Designing a small helical binder for an antibiotic biosynthesis monooxygenase

A tryptophan stands near the start of our target, an antibiotic biosynthesis monooxygenase from Pseudonocardiaceae, on a largely helical site that mixes arginines with nonpolar side chains. Every structure and effect on binding here is a computed estimate, and none has been measured.

Target: MGWPETHRYYAALREIENTLDRTERLPWHAGYQAIFGDRHTLLLALWRRWEIMVQAQGDDVTAAELAAAHPGLVRVLRAHATELAPLRFTDPVGEFAWGGAA

Starting binder, 63 residues: LREILRILREMLRALYRAMREMERYRRRKGPANETEEDREIMKDLKDAYDDVEAVYDAVLRLA

Backbone model:
Amino acid sequence: MGWPETHRYYAALREIENTLDRTERLPWHAGYQAIFGDRHTLLLALWRRWEIMVQAQGDDVTAAELAAAHPGLVRVLRAHATELAPLRFTDPVGEFAWGGAA
Amino acid sequence: LREILRILREMLRALYRAMREMERYRRRKGPANETEEDREIMKDLKDAYDDVEAVYDAVLRLA
């Protein structure tokens, strides 16, 4: 994957995160399908983005504080927690994973 | 490659902190006083964070 394609990928993730702060639904259209392939892959990408964010903060910002700062992202991850359940051992916010009803 | 990943995580933490401080500054200033420069600085910080995250993921894929 070249850098222009990589840039589009991460720009799309941020665009989706910003959209989730304004809407309750995971946005999906042909452009995102071209980048991620399917909704499951997009959800895994959002989960990995969240996991990296929590790991990077360490003790500086708690997972609970990060969740409060990123409510849309956390909401969609919780709503799909069953689909994401195989990742629970790497789950930096165990309490948030249990709230996965949508 | 472990040391590179640690340094990249430190960069992500620093950029996130910078974004939080910029948001505090913008809130104190108020939306009516926000300039084009303020918006561009925040955009550049977000772009930098995303680029560092991309590099982090690329390093993880190196065997």
């Amino acid at each position: 994957m070249g850098w222009p394609e990589t840039h589009r990928y991460y720009a799309a993730l941020r665009e989706i995160e910003n959209t989730l702060d304004r809407t309750e639904r995971l946005p999906w259209h042909a452009g995102y399908q071209a980048i991620f392939g399917d909704r499951h892959t997009l959800l895994l990408a959002l989960w990995r983005r969240w996991e990296i964010m929590v790991q990077a903060q360490g003790d500086d910002v708690t997972a609970a504080e990060l969740a409060a700062a990123h409510p849309g992202l956390v909401r969609v991850l919780r709503a799909h927690a069953t689909e994401l359940a195989p990742l629970r051992f790497t789950d930096p916010v165990g309490e948030f994973a249990w709230g996965g009803a949508a | 490659l472990r040391e590179i990943l640690r340094i990249l995580r430190e960069m992500l933490r620093a950029l996130y902190r910078a974004m939080r401080e910029m948001e505090r500054y913008r809130r104190r200033k108020g939306p009516a006083n926000e300039t084009e420069e303020d918006r561009e600085i925040m955009k550049d910080l977000k772009d930098a964070y995303d680029d560092v995250e991309a590099v982090y993921d690329a390093v993880l894929r190196l065997a």

The binder meets the site with two helices. Each candidate mutates the working design, the best so far.

1. Q: Binder Y16 packs against target Q57, L66 and H70, hydrogen-bonding to H70. R17 pairs with target D60, K46 touches target R14, and A54 meets target W3 and Y10. Does Y16→I/R17→E/K46→V/A54→Q enhance predicted affinity? A: No, it is greatly diminished, and no reliable pose emerges. Losing the tyrosine and facing D60 with another acid are both plausible causes.

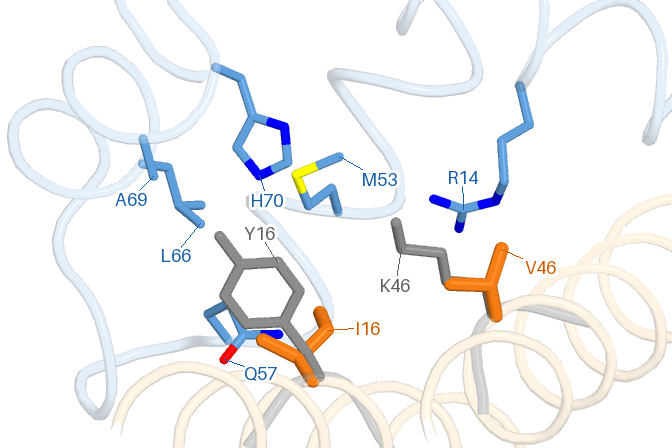
Y16→I and K46→V overlaid on the earlier pose near target R14, L66 and H70, with old side chains gray, new ones orange and target residues blue. These views use one predicted model apiece and draw its polar contacts as dashes; the text follows the consensus of the predictions, so the two can differ.

2. Q: Binder R13 and R17 meet target D60, while D51 and A54 lie against target W3. Is predicted binding lost with R13→K/R17→F/D51→P/A54→N? A: Yes, it declines sharply, leaving the binder's placement uncertain. Proline probably disrupts the second helix, and phenylalanine cannot replace a salt bridge.

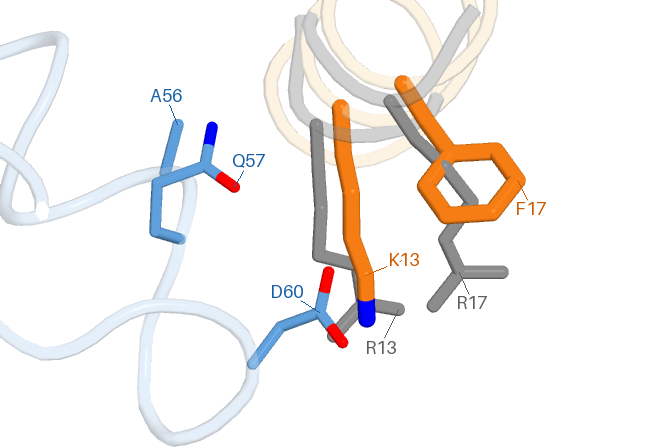
R13→K and R17→F overlaid on the earlier pose beside target A56, Q57 and D60.

3. Q: Binder K46 rests on target R14, while E10, M19 and L60 make no lasting contact. Can you tell me whether E10→R/M19→I/K46→E/L60→E weakens or strengthens the modelled grip? A: Neither, it is essentially unchanged, so the working design stays. E46 and E60 form salt bridges to target R14 and R48, and binder D51 and Y56 gain hydrogen bonds to target H7 and Q55. These additions do not explain the flat result.

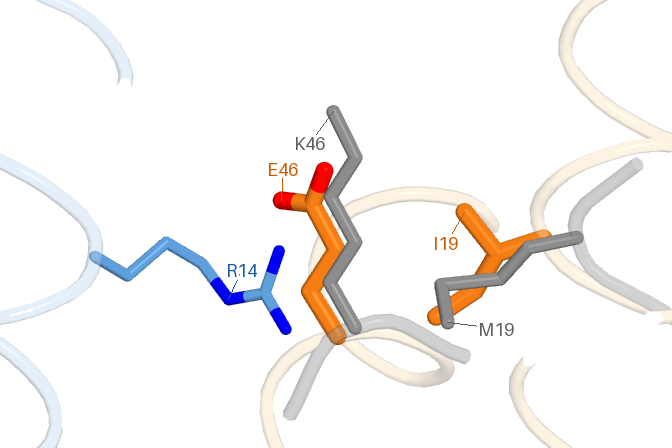
K46→E and M19→I with target R14.

4. Q: Binder R9 touches target Q55 and A56, and D51 and A54 touch target W3. E53 packs on target Y10 and I52 and pairs with target R49. Would R9→A/D51→Y/E53→L/A54→S strengthen predicted binding? A: No, it weakens greatly, with no dependable pose. Removing two acids opposite an arginine-rich surface may contribute.

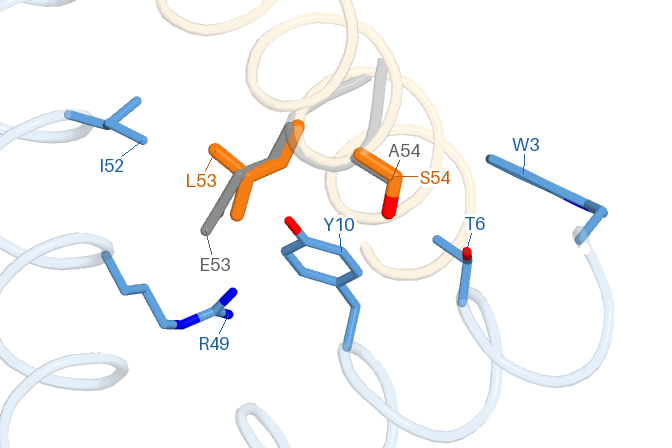
E53→L and A54→S overlaid on the earlier pose near target W3, Y10, R49 and I52.

5. Q: Binder R9, R13 and Y16 line the target from Q55 to H70, and D50 bridges target R14 and R49. What does R9→Y/R13→L/Y16→N/D50→N do to the computed strength of the complex? A: It weakens it severely, and the docking becomes uncertain. Asparagine keeps aspartate's size without its charge, which probably suits the two arginines poorly.

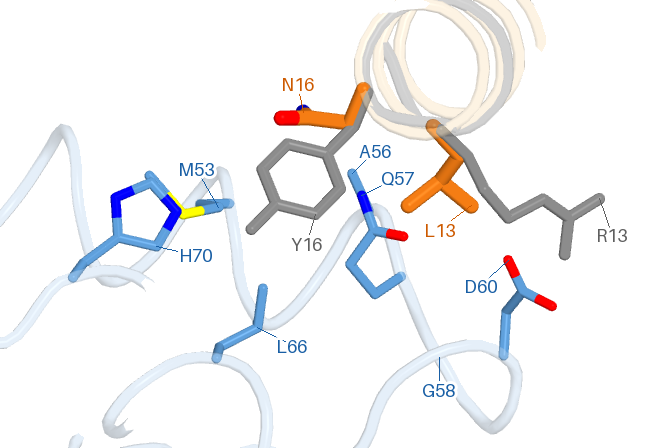
Y16→N and R13→L overlaid on the earlier pose by target Q57, D60, L66 and H70.

6. Q: Binder K46 lies against target R14, while D44, A48 and L60 have no regular partner. Does D44→N/K46→E/A48→G/L60→Q enhance predicted affinity? A: Yes, it is enhanced, and all four mutations carry forward. E46 pairs with target R14, Q60 hydrogen-bonds to target R48, and binder R13 gains a salt bridge to target D60. Replacing like charges with opposite ones makes sense, but candidate 3 also has E46 and gains nothing overall, so we cannot credit it alone.

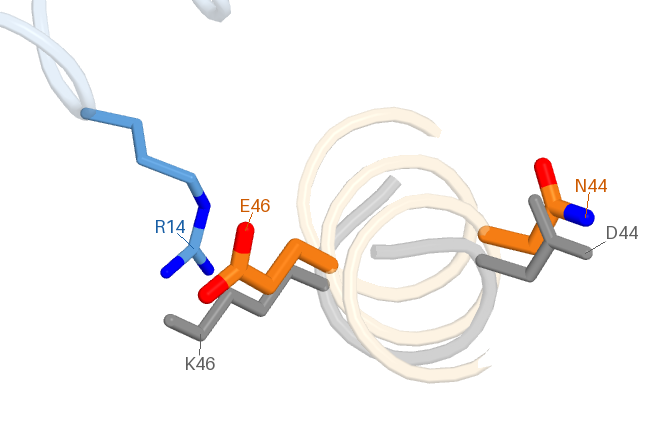
K46→E and D44→N with target R14.

7. Q: Binder M19 now grazes target R14 and V55 grazes target W3, while E10 and M42 have no steady contact. Is predicted binding lost with E10→L/M19→I/M42→Q/V55→I? A: No, there is a large gain, and this becomes the working design. I19 still only grazes R14, and the other three hold no contact. Elsewhere, binder D57 settles against target I52 and Q60 hydrogen-bonds to target Q55. Better packing within the binder might be responsible, though the contacts do not establish it.

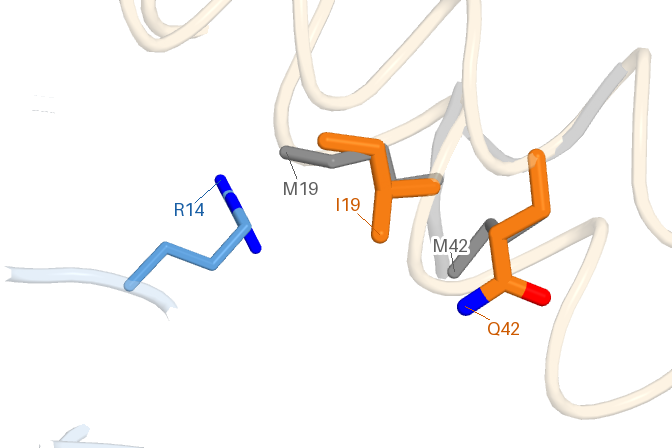
M19→I and M42→Q with target R14.

8. Q: Binder R9 touches target Q55 and A56, D47 brushes target H7, Y49 brushes target R14 and M53, and D50 holds target R14 and R49. Does R9→E/D47→E/Y49→L/D50→E weaken or strengthen the modelled grip? A: It weakens it greatly, with no convincing pose. Glutamate preserves the charge at 50, but its extra carbon may misplace it between the arginines.

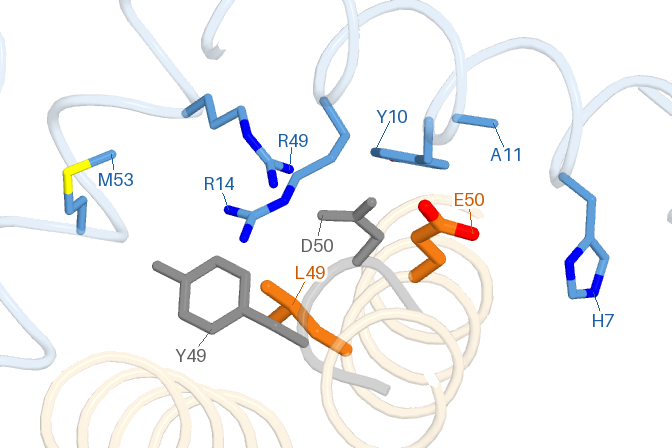
D50→E and Y49→L near target Y10, R14, R49 and M53.

9. Q: Binder L12 packs on target A56, Y16 bonds to target H70, E53 pairs with target R49, and D57 bonds to target Y10. Would L12→Y/Y16→F/E53→Y/D57→Y strengthen predicted binding? A: No, it is far weaker, and no pose is trustworthy. Three new rings may crowd the interface, and phenylalanine lacks the hydroxyl to bond to H70.

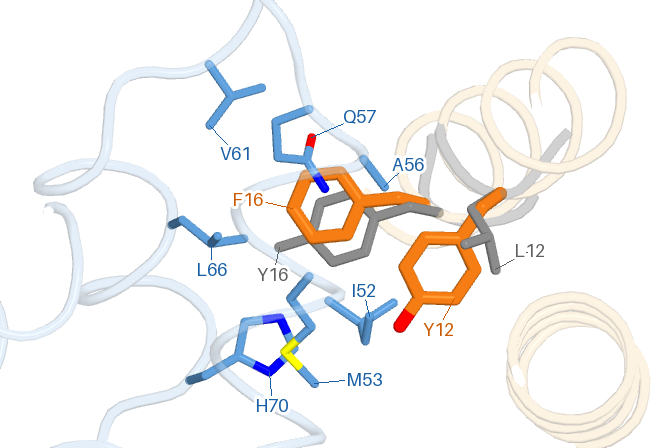
Y16→F and L12→Y beside target A56, Q57, L66 and H70.

10. Q: Binder R20 skims target A69, D50 and E53 share target R49, and D51 touches target W3 and bonds to target H7. What does R20→Y/D50→E/D51→L/E53→L do to the complex? A: It is predicted to weaken it badly, with no settled pose. Leucines can make neither the hydrogen bond nor the salt bridge, a likely cost.

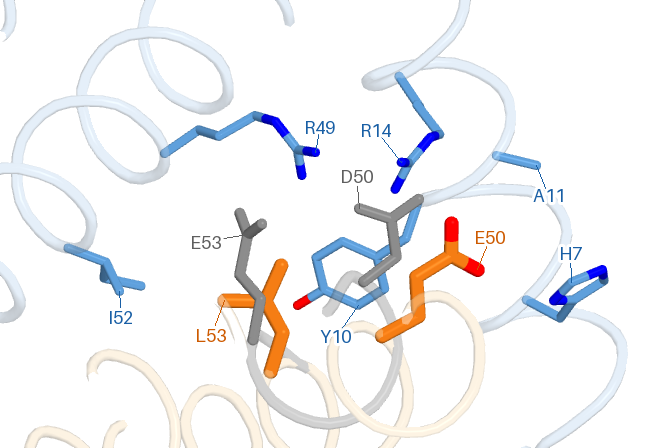
D50→E and E53→L among target Y10, R14, R49 and I52.

11. Q: Binder Y16, Y56 and D57 hydrogen-bond to target H70, Q55 and Y10 respectively, and E53 pairs with target R49. Does Y16→F/E53→R/Y56→T/D57→E enhance predicted affinity? A: No, it is much diminished, and the binder cannot be placed reliably. Arginine at 53 probably repels R49, while threonine offers less packing surface than tyrosine.

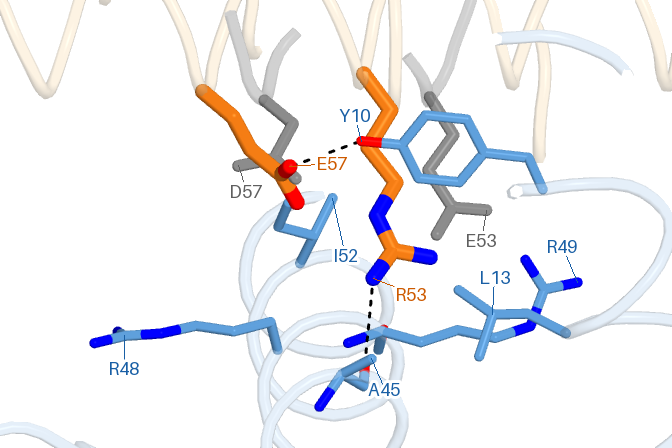
E53→R and D57→E near target Y10, R48, R49 and I52.

12. Q: Binder L12 meets target A56, I19 and Y49 brush target R14, and D50 bridges target R14 and R49. Is predicted binding lost with L12→Y/I19→L/Y49→W/D50→E? A: Yes, it falls steeply, without a credible pose. The longer acid is again a suspect, as are the bulkier rings.

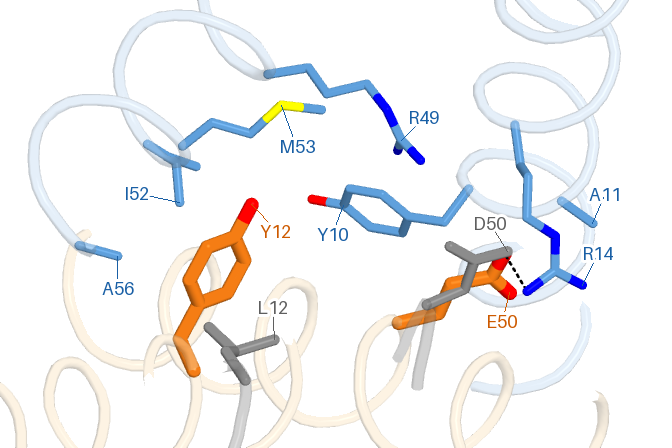
D50→E and L12→Y near target R14, R49 and A56.

13. Q: Binder R13 bonds to the backbone of target A56, R20 skims target A69, and E46 and D50 both pair with target R14. Would you say R13→L/R20→E/E46→V/D50→E weakens or strengthens the modelled grip? A: It weakens it greatly, leaving the pose unresolved. Both acidic partners of R14 change at once, which may compound the loss of R13's hydrogen bond.

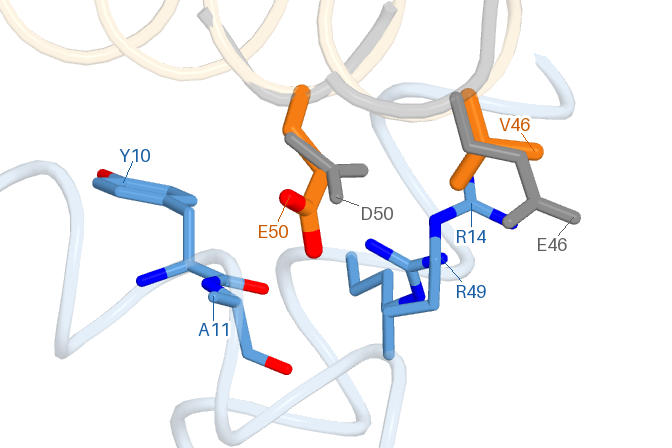
D50→E and E46→V overlaid on the earlier pose by target R14 and R49.

14. Q: Binder R9, R13 and R17 run along the target from Q55 to D60, and I19 grazes target R14. Would R9→A/R13→I/R17→P/I19→L strengthen predicted binding? A: No, it weakens sharply, with no firm placement. The first helix loses three contacting arginines, and proline may also kink it.

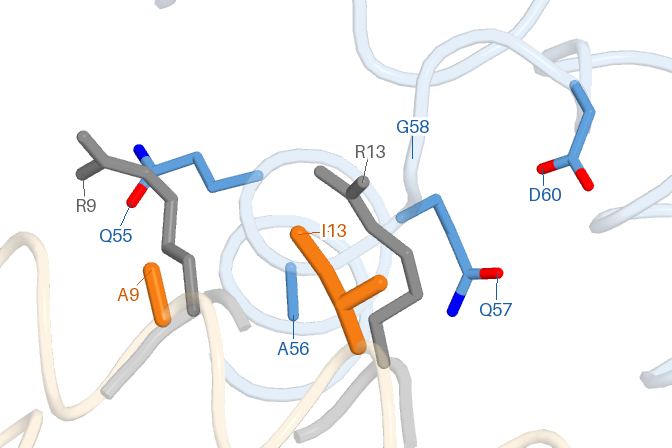
R13→I and R9→A beside target Q55, A56, Q57 and D60.

15. Q: Binder R9 touches target Q55 and A56, R20 skims target A69, E46 pairs with target R14, and A54 sits against target W3 and Y10. What does R9→P/R20→F/E46→A/A54→S do to the computed strength? A: It falls a long way, and no clear pose remains. Proline may break the helix, and serine may suit the two aromatic rings less well than alanine.

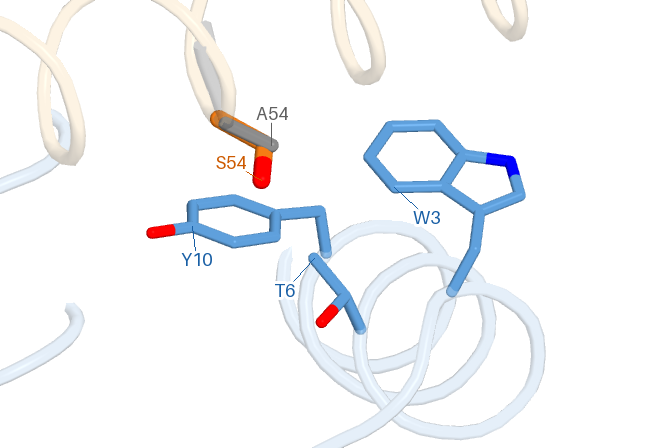
A54→S overlaid on the earlier pose with target W3, T6 and Y10.

16. Q: Binder Y16, D51 and Y56 bond to target H70, H7 and Q55 respectively, and E53 pairs with target R49. Does Y16→V/D51→Y/E53→D/Y56→W enhance predicted affinity? A: No, it is greatly diminished, and the docking is unreliable. Valine cannot supply the tyrosine's reach or hydrogen bond, and aspartate may fall short of R49.

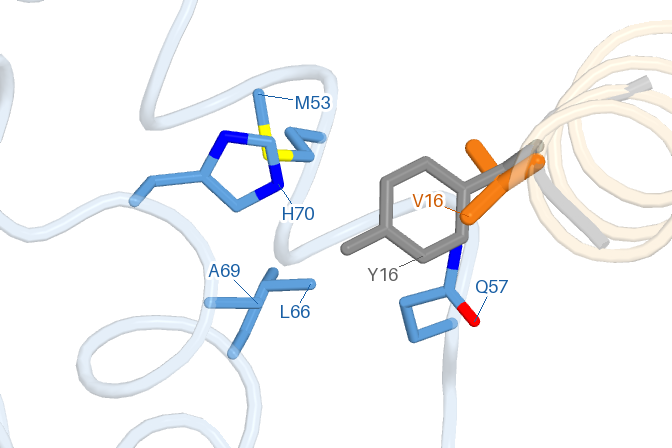
Y16→V overlaid on the earlier pose near target Q57, L66 and H70.

17. Q: Binder R9 and L12 pack on target A56, Y49 brushes target R14 and M53, and E53 pairs with target R49. Is predicted binding lost with R9→E/L12→M/Y49→H/E53→L? A: Yes, it declines greatly, although a pose survives. E9 hydrogen-bonds to target Q55, M12 adds contact with target I52, and H49 keeps its light touches. L53 still packs on target Y10 and I52, but the salt bridge is gone, as are the bonds from binder Y56 and Q60 to Q55. Packing apparently does not make up for those polar links.

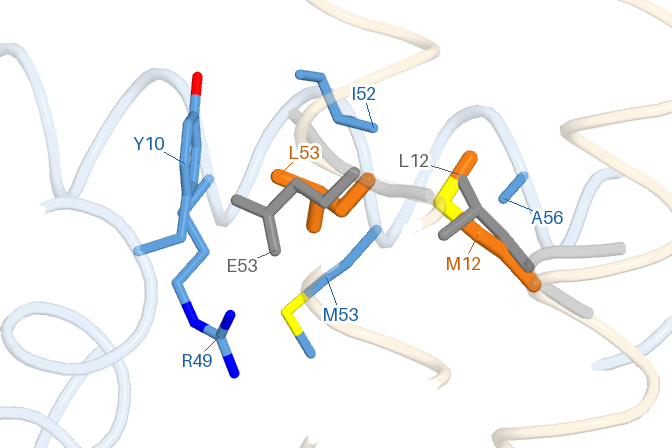
E53→L and L12→M with target Y10, R49, I52 and A56.

18. Q: Binder R13 and R17 meet target D60, D50 bridges target R14 and R49, and D57 bonds to target Y10. Does R13→Q/R17→Y/D50→N/D57→P weaken or strengthen the modelled grip? A: It weakens it severely, with no reliable pose. Four interface charges vanish and a proline enters a helix, and either could be responsible.

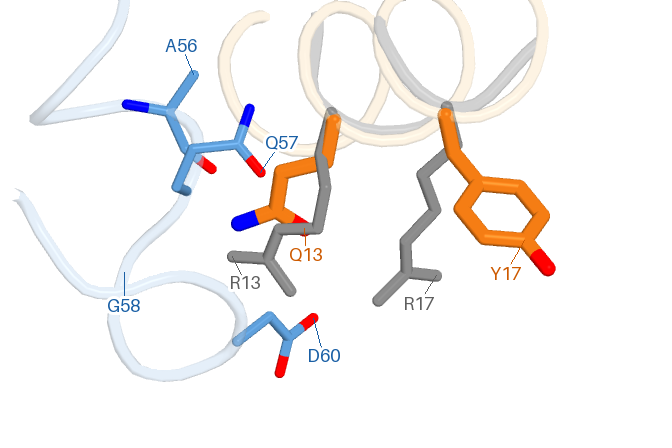
R13→Q and R17→Y overlaid on the earlier pose beside target A56, Q57 and D60.

19. Q: Binder E53 pairs with target R49, A54 meets target W3 and Y10, Y56 packs on target I52, and R61 grazes target Y10. Would E53→K/A54→S/Y56→R/R61→D strengthen predicted binding? A: No, it is far weaker, and the placement is uncertain. Two new positive charges near target R48 and R49 probably bring repulsion.

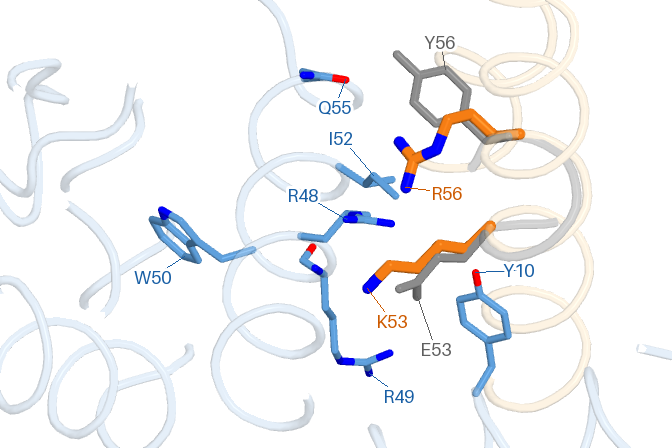
E53→K and Y56→R overlaid on the earlier pose near target R48, R49, I52 and Q55.

The best design is candidate 7, carrying E10→L/M19→I/M42→Q/D44→N/K46→E/A48→G/V55→I/L60→Q. It is predicted to bind far better than the start, with a confidently modelled interface.

Final binder: LREILRILRLMLRALYRAIREMERYRRRKGPANETEEDREIQKNLEDGYDDVEAIYDAVQRLA

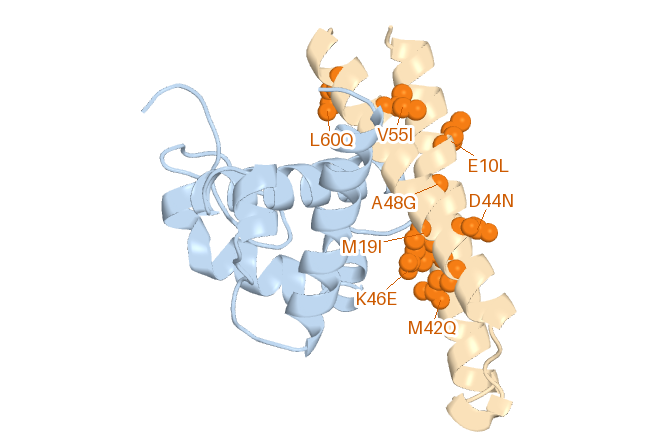
The final complex, with the target pale blue, the binder pale orange and side chains that differ from the start as orange spheres.

What does this target want? On the binder's second helix, the predictions favor acids: E46 and D50 facing target R14, and D50 and E53 facing target R49. They also favor D51 bonding to target H7, D57 bonding to target Y10, a small A54 against target W3 and Y10, and Y56 and Q60 bonding to target Q55. On the first helix, they favor R9 and L12 against target A56, R13 and R17 toward target D60, and Y16 packing on target L66 and bonding to H70.

They disfavor helical prolines, positive charges facing the target's arginines, bulky replacements in the interface, and even the conservative D50→E or Y16→F. Because mutations always come in fours, each preference is an inference. Both predicted gains leave the central contact residues in place and alter those around them.